Single-residue changes in a minibinder against Paenibacillus RNA 2',3'-cyclic phosphodiesterase

The target was RNA 2',3'-cyclic phosphodiesterase from Paenibacillus.

Target sequence: MSPEGEKWRLFVAVPLPNPVKERLHSWCLERQNDLKFRRWVHPADYHITLQFLGDTPPEKVAPILEVLQKAAAEIEPFRLEAAGIGVFGSPSRPRVLWSGVQGEMTSLHQLHSRVTAANAELGYVPEERPYAPHITLARKFSEGARLQESLLNKGLSFGDWTNDTILVYRTRVTVSPMYEVVGIISLQK

Starting binder sequence: MDWEEVLEDLAAIFKDSQVSGGFRRRAYREFRRLRRLLRRGEVTPEVIEELEALLFEVEDSDPFNQ

Every structure and binding outcome described here was predicted by computation, and none was measured.

The first mutant carried R25→Q in helix 2 of the binder, where the arginine had no stable contact with the target. Predicted binding was unchanged from the starting design, which remained the running best. Glutamine found no lasting partner either, so the change probably neither added nor removed anything important.

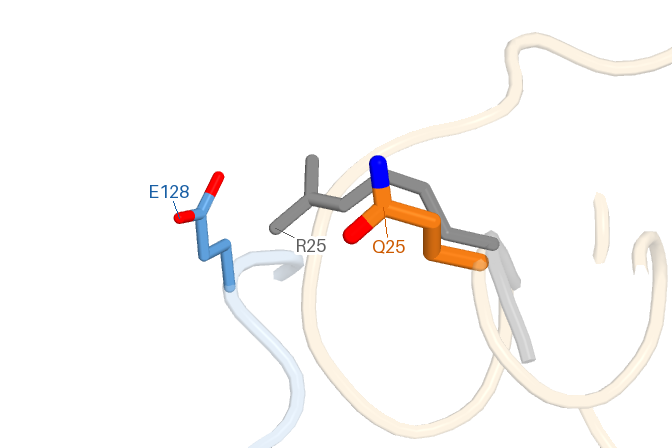
R25→Q near target E128, with the old side chain in gray, the new one in orange and the target in blue. In every panel, a dashed line is a polar contact in that particular model; a bond that most other predictions lack is treated as absent in the text.

F56→E replaced a helix 3 phenylalanine that lay against target R139, V173 and M178 and shared a backbone hydrogen bond with R139. The mutant underperformed badly in silico and was dropped. Glutamate stayed in contact with R139 and formed a salt bridge with target R39, but it left V173 and M178, and binder E59 lost its own bridge to R39. The new charge may merely have displaced an existing ion pair, at the cost of nonpolar contact.

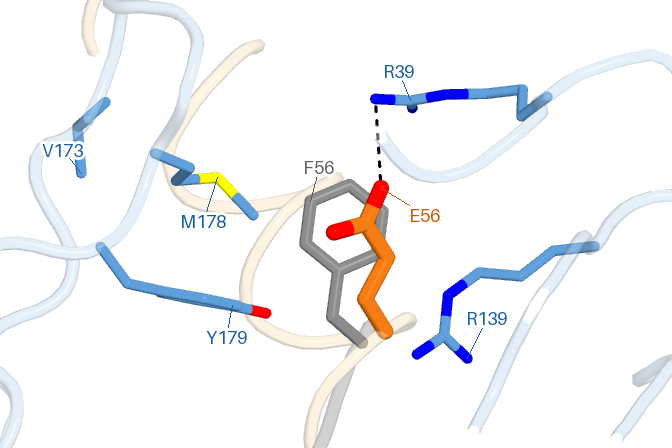
F56→E with target R39, R139, V173, M178 and Y179.

Binder E49, also in helix 3, rested against target V173. The change E49→Q made no appreciable difference to predicted binding and was not kept. Glutamine still touched V173 and also reached target T174. The two side chains have nearly the same shape, which suggests that this contact did not depend on charge.

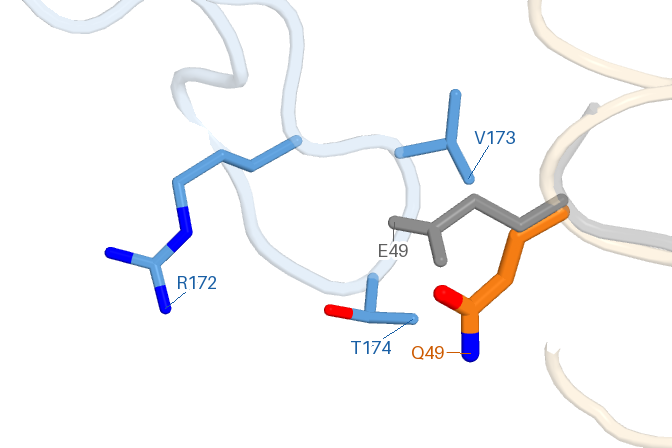
E49→Q beside target R172, V173 and T174.

R24→L changed a helix 2 arginine that had a backbone hydrogen bond with target E127 and sat close to the like charge of target R129. This was predicted to boost binding, and the mutant became the running best. Leucine gave up the E127 bond but settled against R129, while binder S61 and D62 gained backbone hydrogen bonds with that same arginine. Removing the repulsion probably let R129 lie closer to the binder, with leucine covering the nonpolar stretch of its side chain.

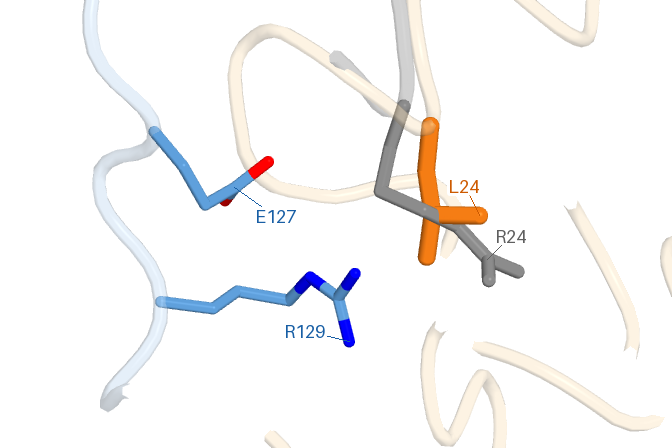
R24→L with target E127 and R129.

On the R24→L background, E30→R reversed the charge of a helix 2 residue that formed a salt bridge with target R9 and lay near the acidic target D55. The change was computed to be unfavorable and was discarded. The new arginine placed a positive charge beside R9. Turning that attraction into repulsion apparently outweighed any relief from removing an acid near D55.

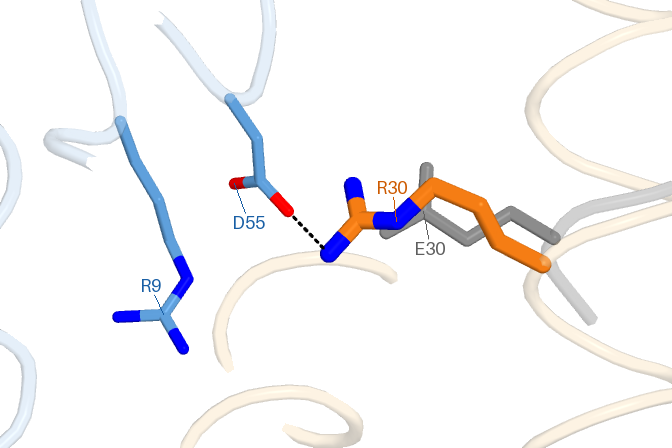
E30→R with target R9 and D55.

In the mutant F23→N, the side chain replaced was a helix 2 phenylalanine that touched target F52; the residue also had a backbone hydrogen bond with target E127. Predicted binding held about level, and the running best stood. Asparagine kept the E127 bond, leaned against that residue and hydrogen-bonded to the backbone of F52. Binder R25 lost a salt bridge to target E128 that was present in the running best. The new polar contacts may have roughly offset what was lost.

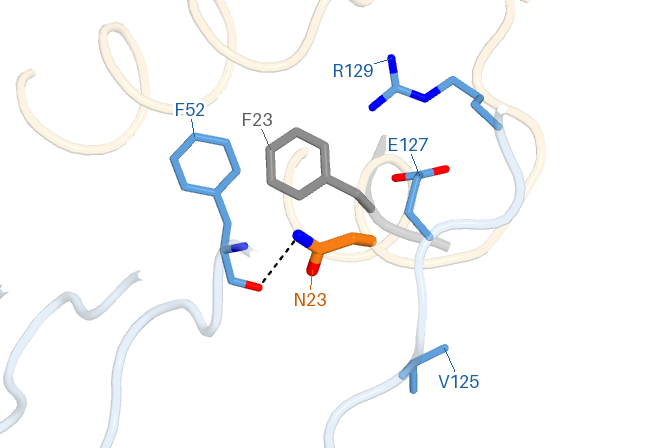
F23→N among target F52, V125, E127 and R129.

G21→Y put a large ring into the binder loop before helix 2, where glycine only grazed target E127, E128 and R129. The mutant performed much like the running best in silico and was set aside. Tyrosine made only a glancing contact with E128. Elsewhere, binder R26 reached target V125 and binder R25 lost its bridge to E128. The ring seems to have found no surface against which to bury itself.

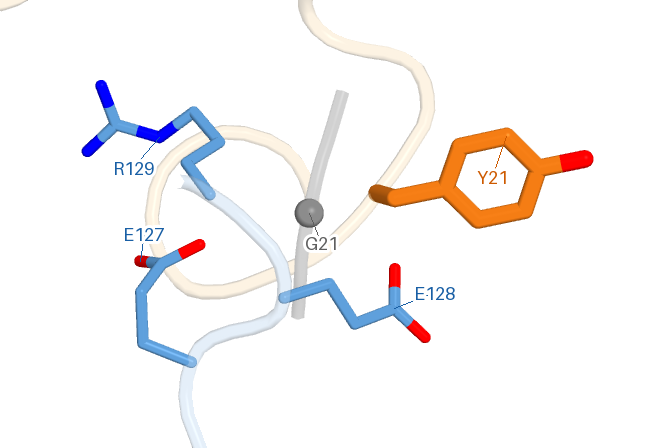
G21→Y near target E127, E128 and R129.

Binder I13, in helix 1, lay against target R95 and was changed next, as I13→R. Predicted binding was sharply reduced, so isoleucine was retained. The arginine still touched R95 but brought like charges together, and the binder shifted on the target. New salt bridges formed elsewhere, while binder M1 parted from target R39 and binder E52 from target V173. Repulsion from R95 is a plausible cause of both the shift and the decline.

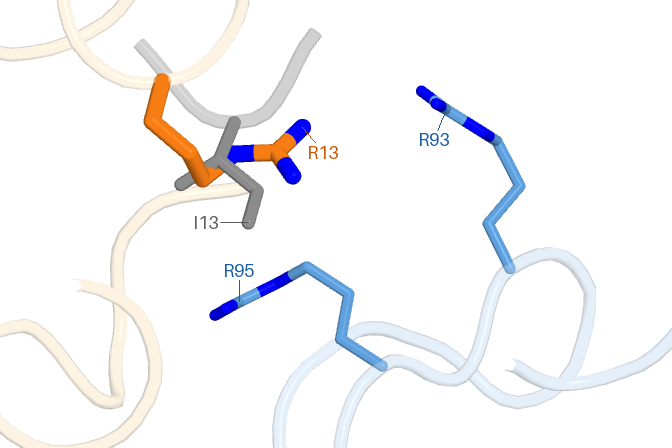
I13→R with target R93 and R95.

E57→F replaced a helix 3 glutamate that formed a salt bridge with target R9 and touched target F52. The change was computed to be strongly unfavorable and was not adopted. Phenylalanine contacted a wider patch of the target, comprising R9, L10, F11, F52 and G54, but could not pair with the charge of R9. Binder F23 also lost its backbone hydrogen bond with target E127. Together with E30→R, this suggested that R9 is best met by acidic partners, and that extra nonpolar contact is a poor substitute.

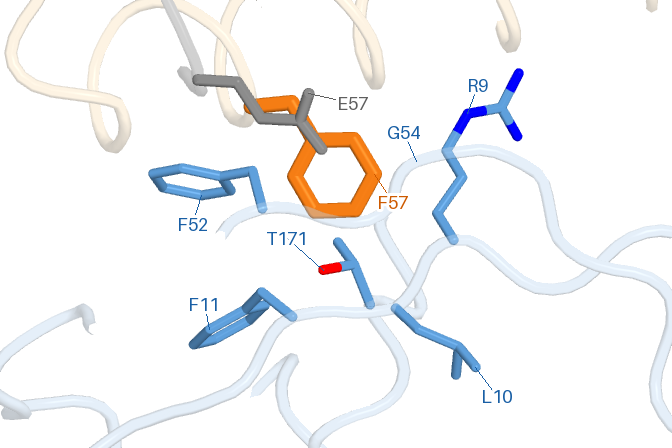
E57→F with target R9, L10, F11, F52, G54 and T171.

F56→M returned to the helix 3 phenylalanine that lay against target R139, V173 and M178. Predicted binding was essentially unchanged, and the running best kept F56. Methionine preserved the backbone hydrogen bond with R139 and the contacts with R139 and M178, though not the one with V173. A flexible nonpolar side chain therefore seemed sufficient, with neither the ring nor its V173 contact essential.

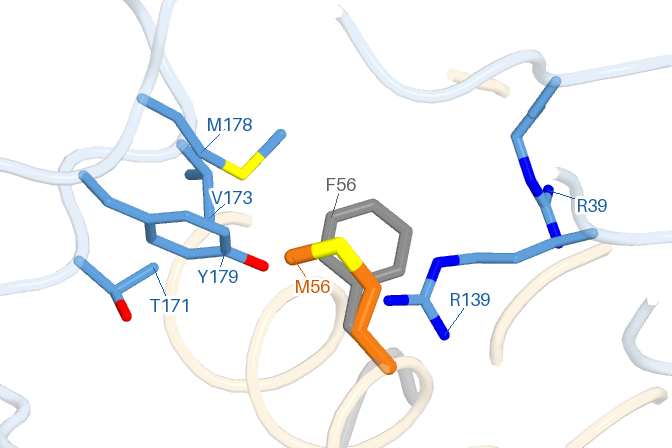
F56→M with target R39, R139, T171, V173, M178 and Y179.

F56→E was then made on the R24→L background, again removing the ring that touched target R139, V173 and M178. It was predicted to diminish binding and was rejected. This time glutamate kept M178 as well as R139, but it again paired with target R39, while binder E59 lost its bridge to R39 and its close packing with R139. Since methionine also gave up V173 without penalty, the likelier problem was a negative charge in a partly nonpolar site, competing with E59.

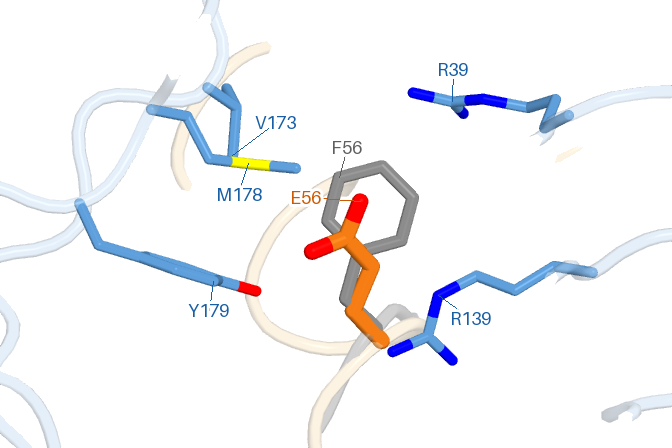
F56→E on the R24→L background, with target R39, R139, V173, M178 and Y179.

A12→I enlarged a helix 1 alanine that only brushed target R95. In silico, the mutant neither outperformed nor underperformed the running best, and it was not carried forward. Isoleucine remained at the margin of R95, although binder D9 came into contact with that arginine. Position 12 was probably too peripheral for the added bulk to matter.

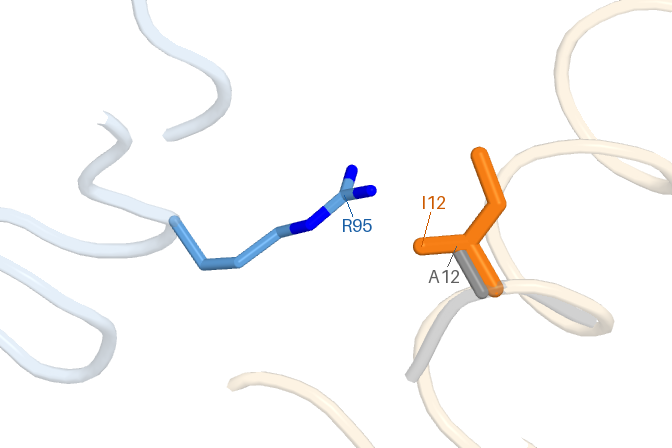
A12→I near target R95.

Binder E52, in helix 3, rested against target V173. With the change E52→A, predicted binding stayed about the same, as did the running best. Alanine still touched V173, and binder D9 gained a salt bridge with target R39. The contact with V173 apparently needed only the part of the residue nearest the backbone.

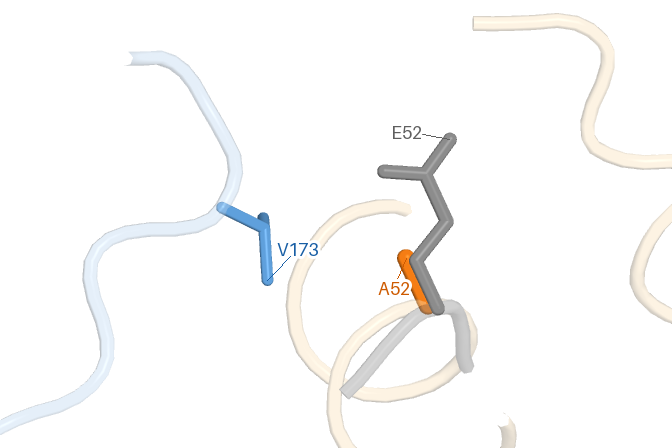
E52→A beside target V173.

D60→Y changed a helix 3 aspartate that had a backbone hydrogen bond with target H134, a hydrogen bond with target T136 and a salt bridge with target R139. Predicted binding fell steeply, and the mutant was discarded. Tyrosine made none of these interactions and lay against target F52 instead. Binder F56 also lost its backbone hydrogen bond with R139, and binder E59 its bridge to target R39. A bulky, uncharged ring probably could not fit this polar site without disturbing its neighbors.

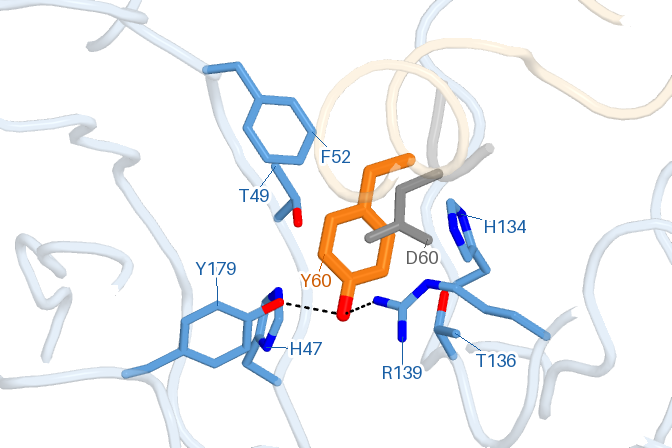
D60→Y with target H47, T49, F52, H134, T136, R139 and Y179.

D60→H placed a smaller, polar ring at the same position, in place of the aspartate bonded to target H134, T136 and R139. This mutant also underperformed by a wide margin in silico, and D60 stayed. Histidine touched target F52 and T136 and hydrogen-bonded to R139, but the salt bridge and the hydrogen bonds with H134 and T136 were gone. Binder L24 also parted from target R129. Both results pointed to a need for a compact, negatively charged side chain here.

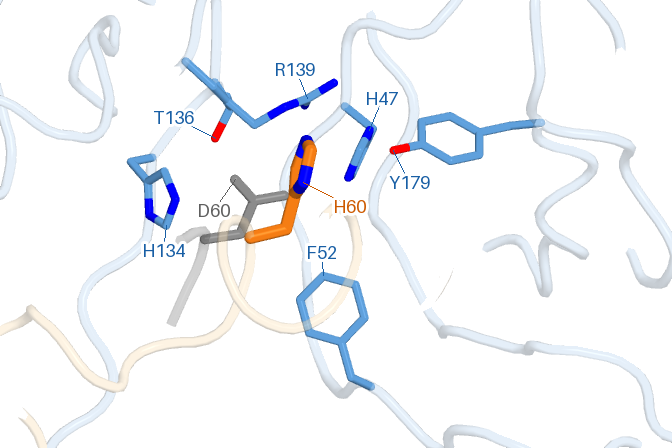
D60→H with target H47, F52, H134, T136, R139 and Y179.

E52→F introduced a ring where the binder's helix 3 glutamate touched target V173. The change was computed to be neutral and was not retained. Phenylalanine touched V173 in turn, with no other contacts altered. Because glutamate, alanine and phenylalanine fared alike, this position seemed largely indifferent to size and charge.

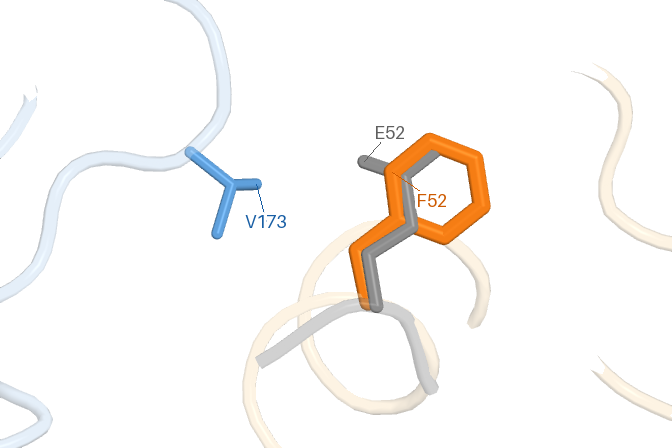
E52→F beside target V173.

E59→W replaced a helix 3 glutamate that formed salt bridges with target R39 and R139 and lay against target V96 and R139. The change was predicted to diminish binding greatly and was dropped. No reliable arrangement of the complex emerged, so contacts could not be assigned to the tryptophan. Loss of the charge between the arginines, the bulk of the ring, or both may have been responsible.

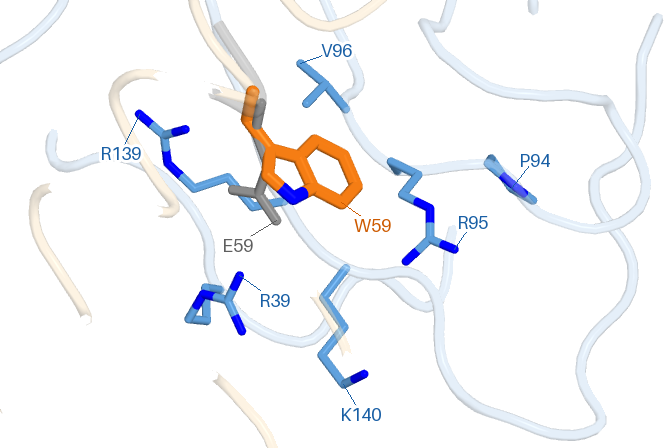
E59→W laid onto the earlier design's pose, with target R39, P94, R95, V96, R139 and K140.

G22→A added a methyl group to a helix 2 glycine that had only marginal contact with target E127 and E128. Predicted binding was improved, and the mutant became the running best. Alanine nestled against target V125 and made a backbone hydrogen bond with E128. Binder D9 also gained a bridge to target R39, though that had appeared in other mutants without benefit. The methyl group probably filled a small gap beside V125, and alanine's greater helix propensity may have steadied the start of helix 2.

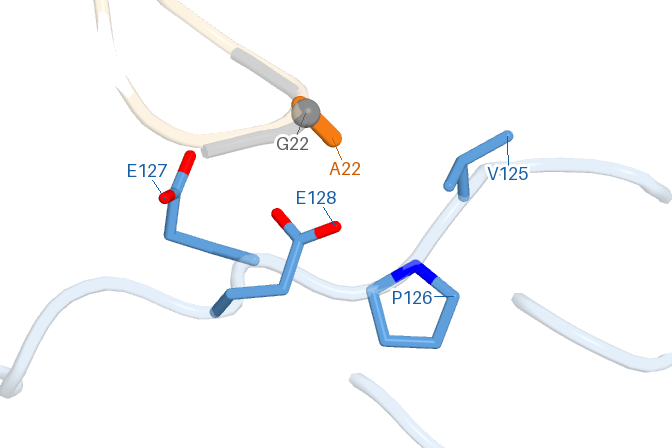
G22→A with target V125, P126, E127 and E128.

The best design overall carried R24→L and G22→A. It outperformed the starting design in silico, and its interface was predicted with confidence.

Final binder sequence: MDWEEVLEDLAAIFKDSQVSGAFLRRAYREFRRLRRLLRRGEVTPEVIEELEALLFEVEDSDPFNQ

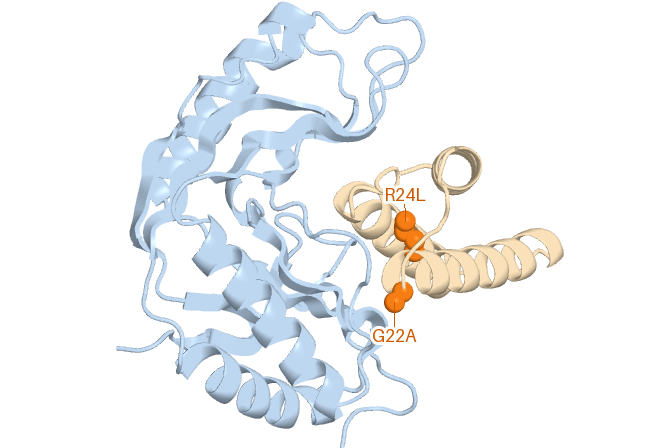
The final complex, with the target in pale blue, the binder in pale orange and the side chains that differ from the start as orange spheres.

Overall, the predictions favored a binder that meets this arginine-rich surface with well-placed acids. Helix 3 carried much of the interface, with binder E57 paired to target R9, binder E59 to target R39 and R139, and binder D60 to target H134, T136 and R139. Binder E30, in helix 2, supported the pairing with R9. Nonpolar side chains were favored at other binder positions: phenylalanine or methionine at 56 against target R139 and M178, isoleucine at 13 against target R95, leucine at 24 against target R129, and alanine at 22 against target V125. Binder positions 12, 21, 23, 25, 49 and 52 tolerated the changes tried, without gain. The predictions argued against arginine at binder positions 13, 24 and 30, where it faces target arginines, against rings in place of the acids at 57, 59 and 60, and against an additional acid at 56.